Nanobody variants against ClpS

The target is the ATP-dependent Clp protease adapter protein ClpS from a Spirochaetaceae bacterium.

Target sequence: MDNQFSTNSDVIFETNIQEPKKYQVVLLNDDYTTKEFVVEILTNIFYIDISEAVILMEKVHSKGQAVVGVYPYDIANTKATLAIQLARKNGFPLQCQLQEE

Starting nanobody, numbered sequentially along the chain: QVQLQESGGGLVQAGGSLRLSCAASGRTNRVLTTGWFRQAPGTEREFVAAIDWVFGNTYYADSVKGRFTISIDKAKNTVYLQMNSLKPEDTAVYYCAASRSFRAPEGPTYWGQGTQVTVSS

Modelled complex:
Amino acid sequence: MDNQFSTNSDVIFETNIQEPKKYQVVLLNDDYTTKEFVVEILTNIFYIDISEAVILMEKVHSKGQAVVGVYPYDIANTKATLAIQLARKNGFPLQCQLQEE
Amino acid sequence: QVQLQESGGGLVQAGGSLRLSCAASGRTNRVLTTGWFRQAPGTEREFVAAIDWVFGNTYYADSVKGRFTISIDKAKNTVYLQMNSLKPEDTAVYYCAASRSFRAPEGPTYWGQGTQVTVSS
């Protein structure tokens, strides 16, 4: 009489026990990154509509920083990295940070 | 997807005027610039004019400065190219183009079907 052990199905019945921690992507003001480039970043990387992107760009300028998105870590890190990489490619010192929510 | 529809092309005598229109539809909420390119037979497509939807900056090729004016009607999602003092060398198919970049030649670009402009002597 053969015995066979398997692990299955319990994973199938697991539900979402806890949502992943979320991280804020924070864009920082500087004296060299242009307003056009900031709007471009917000629309192309963060998928923010133009009117909202202008408001956020003005907030970064007037308040020194603004939260531009909230995502699970992997997505937040990818978007922040893309923003920094595109900035450096265009000669801008733009800084972008993650904060745990 | 963004769809662009040009209109306003036609035949005109040298020294005359035409106004081209480019109506945009679809997912236009992240289009940053819209402009015009033109192509005459046997030539490369060349930049004519562009305007940004955000700050209203305008850009013109040297060959059209002072004669052409680009403008926007945000309510109609439409860009206009007013072409004055037309010359035979302005004869071309004019294409509307839209981009998600302020660096129009380098960014993603959507194109219209084109409208013929013919300037006779």

All structures and binding outcomes here come from computation, not measurement.

The first mutant is V54I/F55Y, in the binder's CDR2. Binder V54 rests against target I50, and F55 against target K35, E36, V39 and M57. Predicted binding is greatly reduced, and the mutant cannot be placed reliably on the target. Both side chains grow, so crowding is plausible, but their effects cannot be separated.

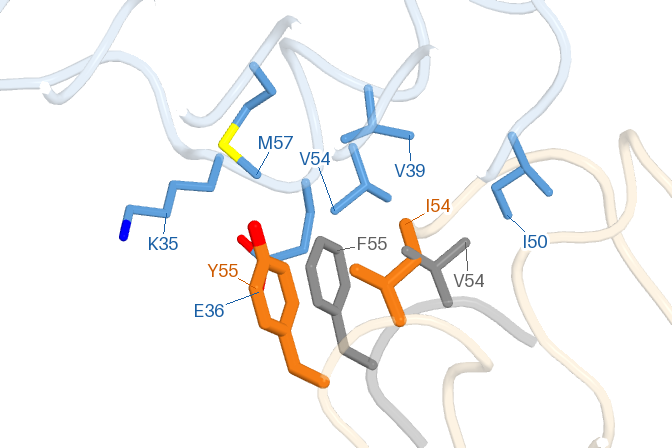
V54I/F55Y near target K35, E36, V39, I50, V54 and M57, with old side chains gray, new ones orange and target residues blue. The close-ups each come from a single predicted structure, whose polar contacts are dashed; the text counts only contacts that most of the models share.

S101F replaces a CDR3 serine that hydrogen bonds to target E40. Predicted binding is improved, and this becomes the running best. F101 lies against target E40 and N44, while binder L32 gains contact with target V39 and the R100 side chain hydrogen bonds to N44. Covering this polar helix surface with a ring seems worth more than the serine's bond.

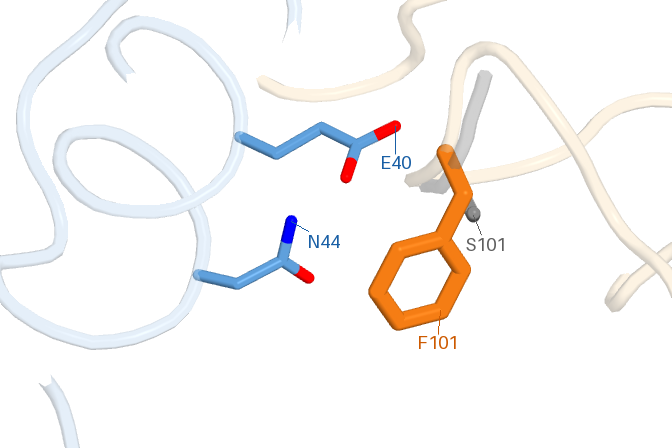
S101F with target E40 and N44.

Next door, R100G removes an arginine that hydrogen bonds to target N44 through both backbone and side chain. The replacement is predicted to impair binding severely. No dependable complex emerges. Glycine could still make the backbone bond, but its flexibility may loosen the loop that presents it.

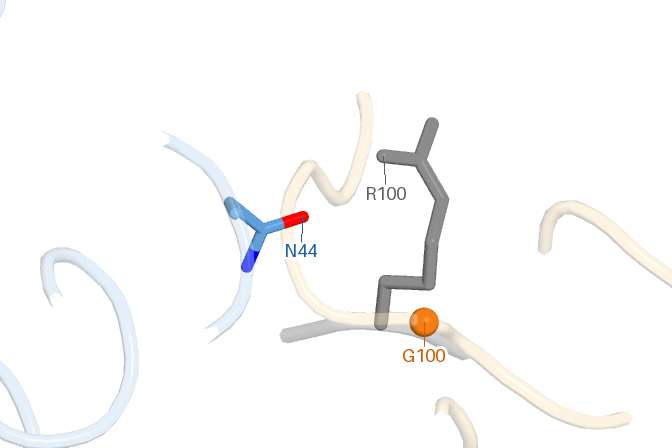
R100G overlaid on the earlier design's pose, beside target N44.

N29S/F101N changes two loops. N29, in CDR1, touches and hydrogen bonds to target D49 and makes a backbone-to-backbone bond with I50; F101 covers target E40 and N44. Predicted binding falls sharply. S29 preserves the asparagine's contacts, but N101 reaches only E40. Binder L32 also leaves V39, and F102 loses its backbone bond to E40. This points toward the missing ring, although neither replacement is isolated.

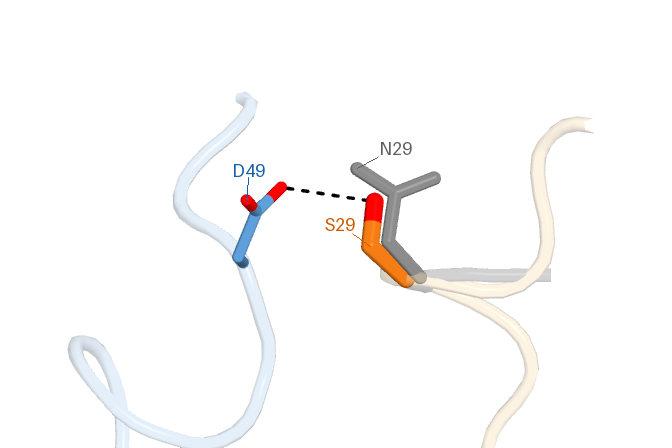
N29S with target D49.

In R30K/F55L, the CDR1 arginine lies against target T43 and Y47 and forms a salt bridge with D49, while F55 meets target K35, E36 and M57. Predicted binding is much reduced, with the binder's position left uncertain. Lysine keeps the charge and leucine the hydrophobicity, but both give up a flat group that may matter for fit.

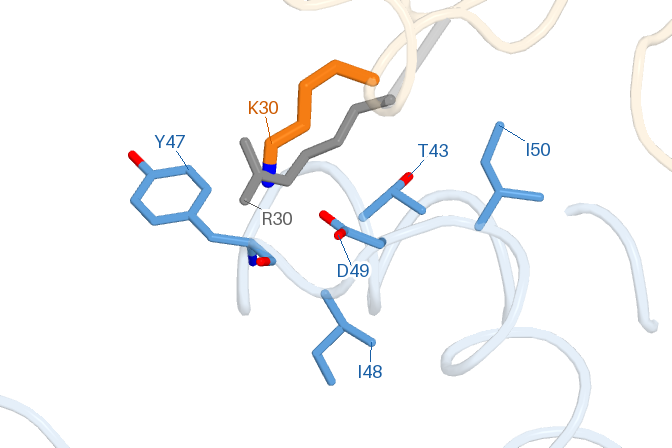
R30K overlaid on the earlier design's pose, near target T43, Y47, I48, D49 and I50.

L32K alters a CDR1 leucine that sits among target V39, E40 and I50. It is predicted to impair binding strongly, and yields no trustworthy arrangement. Although E40 offers an opposite charge, burying lysine beside valine and isoleucine probably costs more than a salt bridge could return.

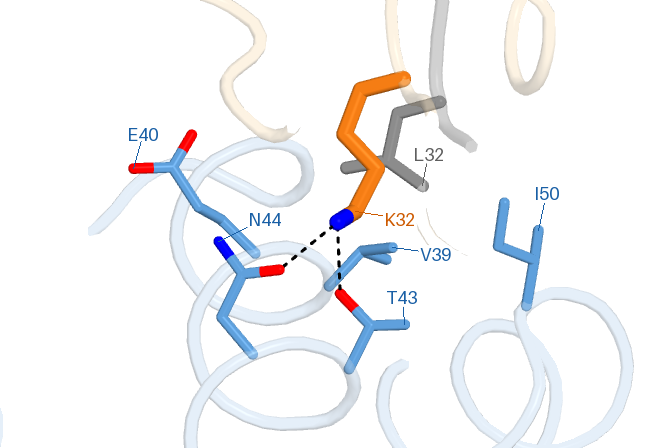
L32K with target V39, E40, T43, N44 and I50.

The next mutant is V31T/F102W. Binder V31 only grazes target I50, whereas F102, in CDR3, lies across target E36, V39 and E40 and hydrogen bonds to E40 through its backbone. Predicted binding drops steeply, and the docking is unresolved. Tryptophan may be too large, or threonine too polar.

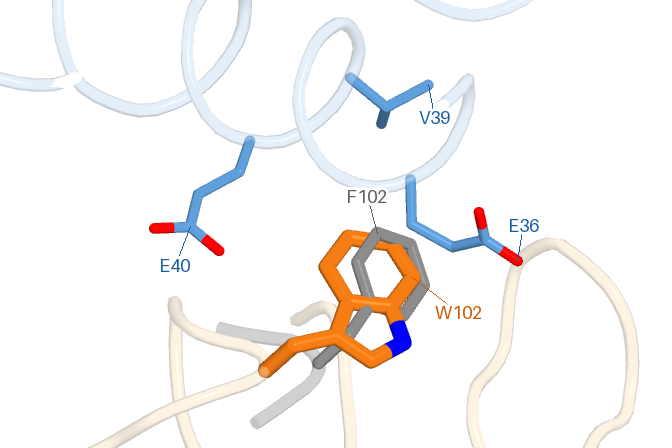
F102W with target E36, V39 and E40.

V31N changes that valine at the edge of target I50 on its own. Predicted binding is greatly reduced, again without a reliable complex. So slight a contact does not explain the loss; valine may instead support the shape of CDR1.

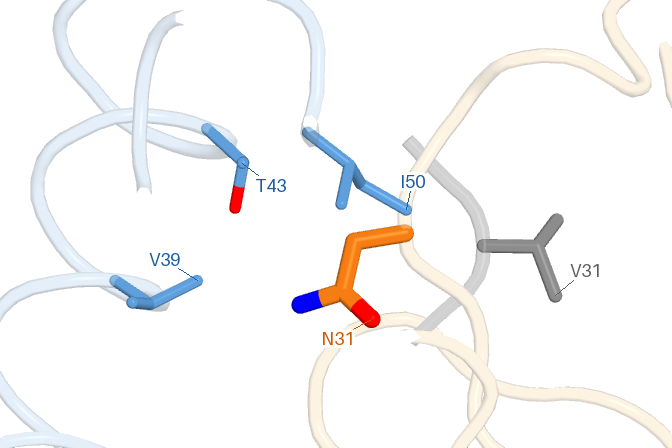
V31N overlaid on the earlier design's pose, near target V39, T43 and I50.

N57Y enlarges a CDR2 residue that brushes target E36. The replacement is predicted to impair binding heavily. Y57 hydrogen bonds to target K35, so the contacts do not account for the result, and an added bond is evidently no guarantee of a better design.

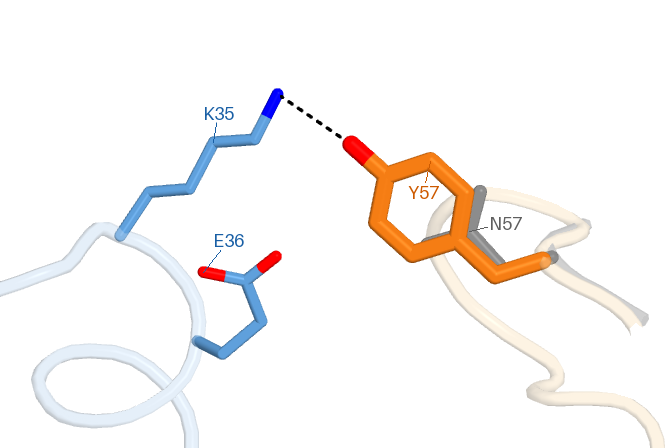
N57Y with target K35 and E36.

T33S/F101S/A104L combines removal of the ring over target E40 and N44 with changes at two binder positions that have no steady target contact. Predicted binding is reduced. S101 hydrogen bonds to E40, and S33 and L104 stay clear of the target. Binder N29 loses its packing against D49 and its backbone bond to I50, and L32 loses V39. The lost ring is a likely contributor, though not isolated here.

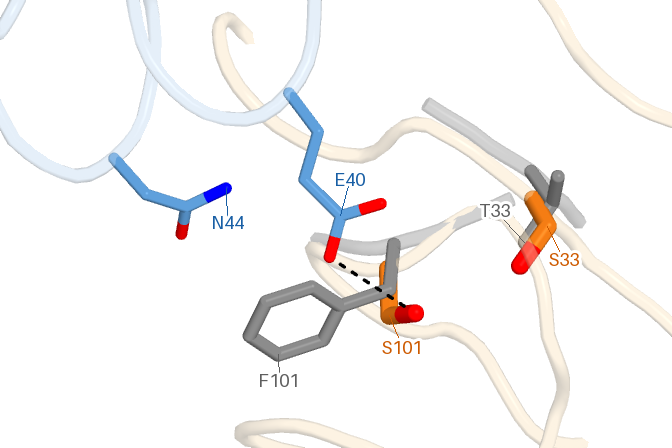
F101S and T33S, with target E40 and N44.

V54A shortens the binder valine that rests against target I50. Predicted binding is improved, and the mutant becomes the running best, carrying F101 with it. A54 only skims target I50 and the target's own V54, and binder L32 no longer meets V39. A gain despite lighter contact suggests that space is tight here, consistent with the earlier result for the mutant containing isoleucine.

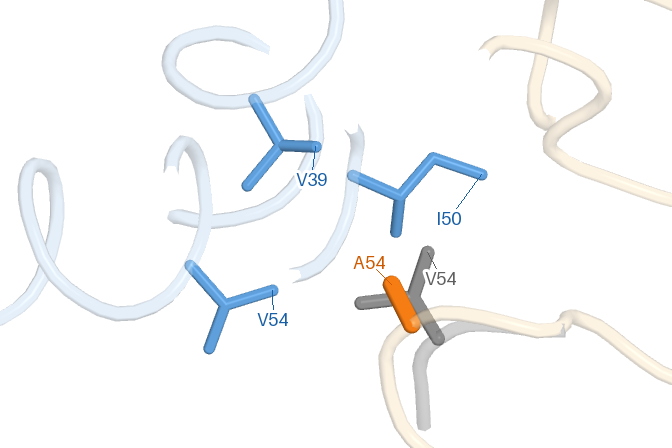
Binder V54A with target V39, I50 and V54.

L32I/T109D changes the leucine against target E40 and I50, along with a CDR3 threonine that makes no lasting contact. The pair is predicted to improve binding, and both replacements join the running best. I32 keeps the same partners, D109 stays off the target, and binder R100 loses its side-chain bond to N44. Isoleucine may fit better or aspartate may act indirectly; the contacts do not say which.

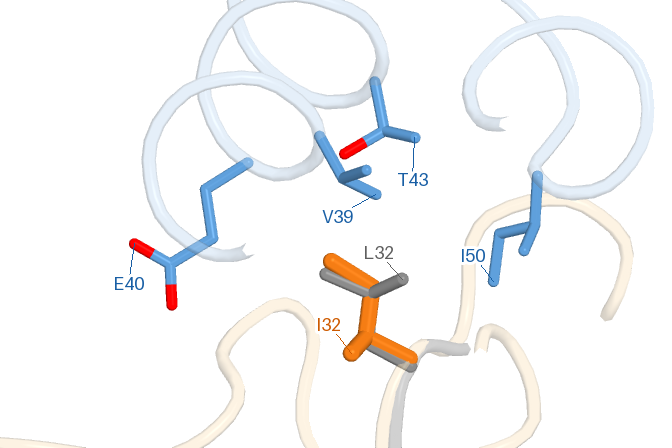
L32I with target V39, E40, T43 and I50.

F101S, now alone, takes away the ring covering target E40 and N44. Predicted binding is greatly reduced. Serine regains its hydrogen bond to E40 but does not reach N44, supporting the inference that this position benefits more from broad packing than from a small polar group.

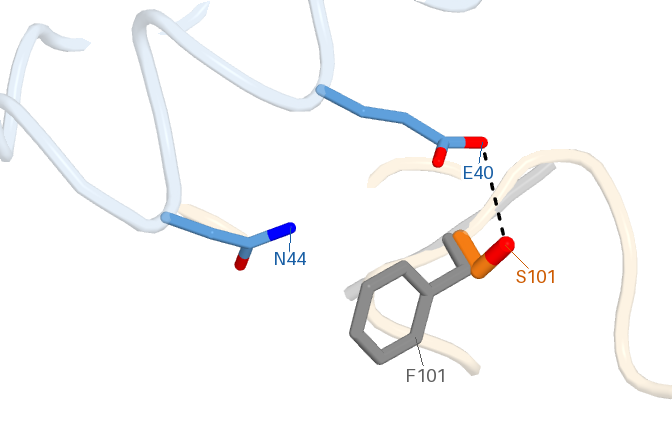
F101S with target E40 and N44.

R100H/A104L/G107S lies wholly in CDR3. R100 now bonds to target N44 only through its backbone, and A104 and G107 have no stable target contact. Predicted binding is improved, and all three replacements are carried into the running best. H100 retains the backbone bond, while L104 and S107 remain away from the target. The contacts offer no explanation, and the gain belongs to the combination.

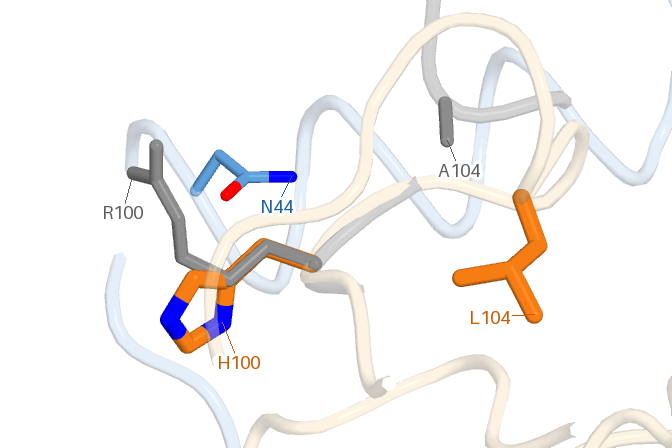
R100H and A104L, with target N44.

V31F/I32H/H100L replaces the valine skimming target I50, the isoleucine against target E40 and I50, and the histidine whose backbone bonds to target N44. Predicted binding falls a long way, and no convincing complex forms. Rings at adjacent CDR1 positions could crowd the surface near I50, though L100 may also contribute.

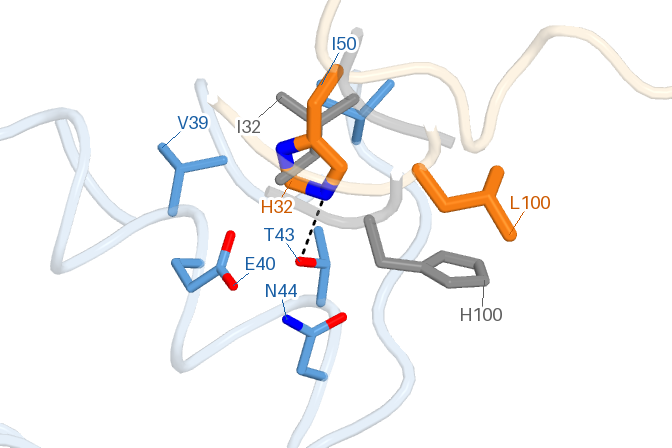
I32H and H100L, with target V39, E40, T43, N44 and I50.

R30K/I32W/H100E changes the same isoleucine and histidine, plus R30, which now lies along target T43, Y47 and I48. The set is predicted to impair binding severely, leaving the binder without a settled placement. Tryptophan may overfill position 32, and glutamate adds negative charge facing an acidic surface, but no single cause is established.

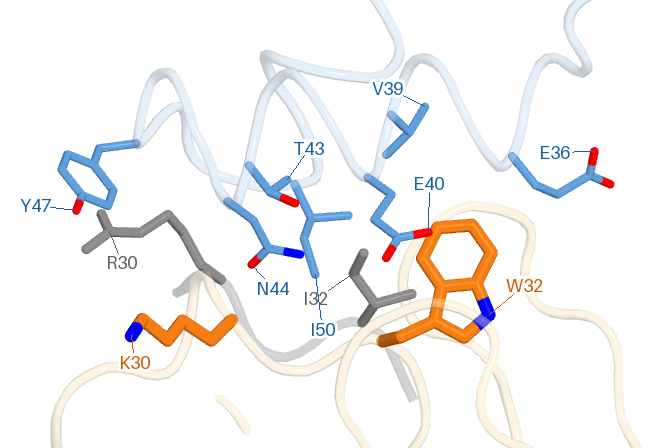
I32W and R30K, with target E36, V39, E40, T43, N44, Y47 and I50.

A54V/H100R restores two starting residues. Binder A54 lightly contacts target V39, I50 and V54, and H100 makes the backbone bond to N44. Predicted binding is reduced. The valine presses against I50 and the arginine adds a side-chain bond to N44, but binder F55 loses target V39 and V54. The larger residue at 54 may hold F55 away, although the arginine's share is unknown.

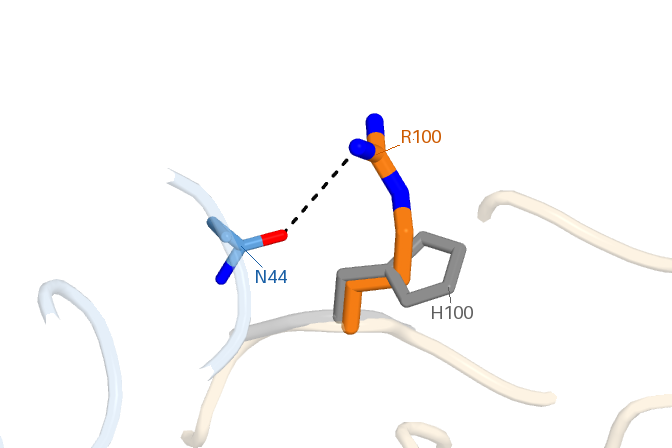
H100R with target N44.

F102G strips the ring from target E36, V39 and E40, at a residue whose backbone also bonds to E40. Predicted binding is much reduced. G102 keeps only a faint contact with E40, and binder F55 loses target V54. A new hydrogen bond from binder N57 to E36 does not compensate, probably because so much packing is gone.

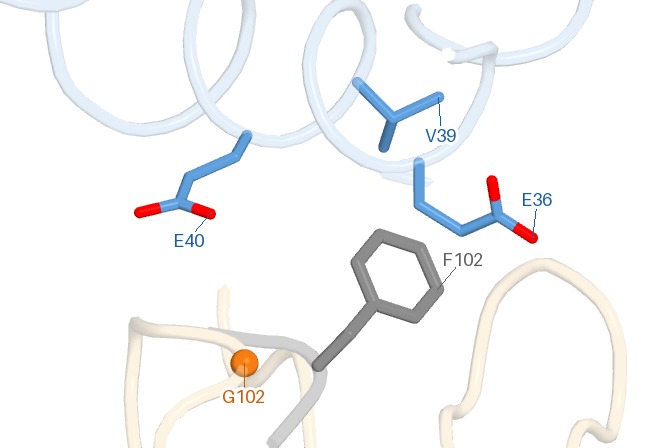
F102G with target E36, V39 and E40.

I32Q puts an amide in place of the isoleucine against target E40 and I50. It is predicted to impair binding greatly. Q32 keeps both partners and hydrogen bonds to the backbone of target E36, and binder N57 also bonds to E36. However, F101 loses N44, and F102 loses its packing against V39 and E40. Accommodating the polar group appears to unseat the CDR3 rings.

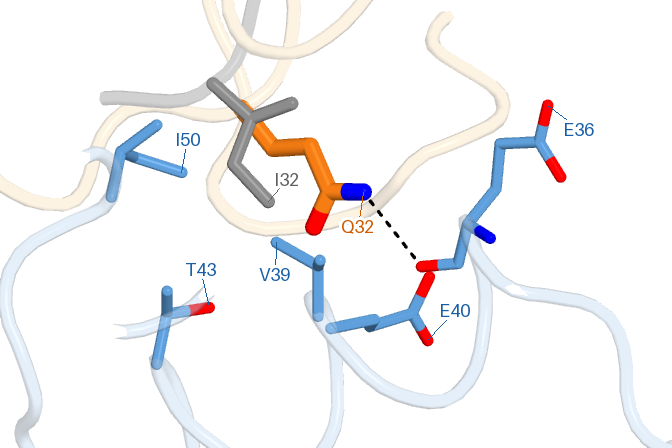
I32Q with target E36, V39, E40, T43 and I50.

The best design overall is the one produced by R100H/A104L/G107S, which also carries L32I, V54A, S101F and T109D. Its predicted binding is far better than that of the start, and its interface is modelled with confidence.

Final sequence: QVQLQESGGGLVQAGGSLRLSCAASGRTNRVITTGWFRQAPGTEREFVAAIDWAFGNTYYADSVKGRFTISIDKAKNTVYLQMNSLKPEDTAVYYCAASHFFRLPESPDYWGQGTQVTVSS

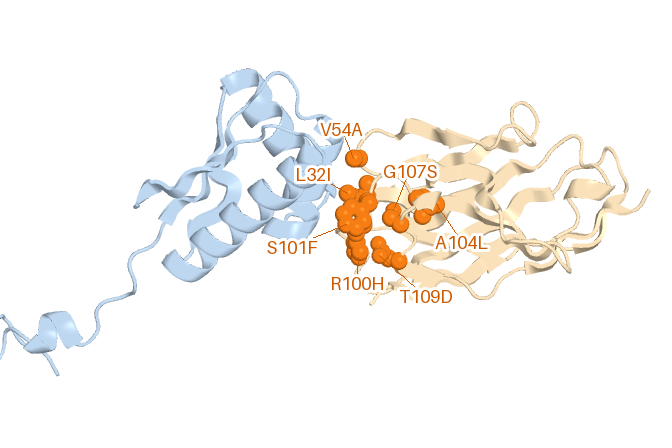
The final complex, with the target pale blue, the binder pale orange and side chains that differ from the start shown as orange spheres.

On this target, the predictions favor close packing by hydrophobic side chains of the right size, even over polar residues. Phenylalanines at binder 101 and 102 cover the target helix from E36 to N44, and F55 spans target K35, E36, V39, V54 and M57. Position 32 suits isoleucine or leucine against target E40 and I50, and position 54 does best with a small alanine. Around these, N29 hydrogen bonds to target D49 and the I50 backbone, R30 lies along target T43, Y47 and I48, and the backbone of H100 bonds to target N44. Valine at 31 and asparagine at 57 are worth keeping despite their slight contacts.

The predictions disfavor lysine or glutamine at 32, glycine at 100 or 102, serine at 101, asparagine at 31 and tyrosine at 57. Larger rings at 32, 55 or 102 also fare poorly, though only in combination with other replacements. Above all, they argue against trading ring packing for an extra hydrogen bond.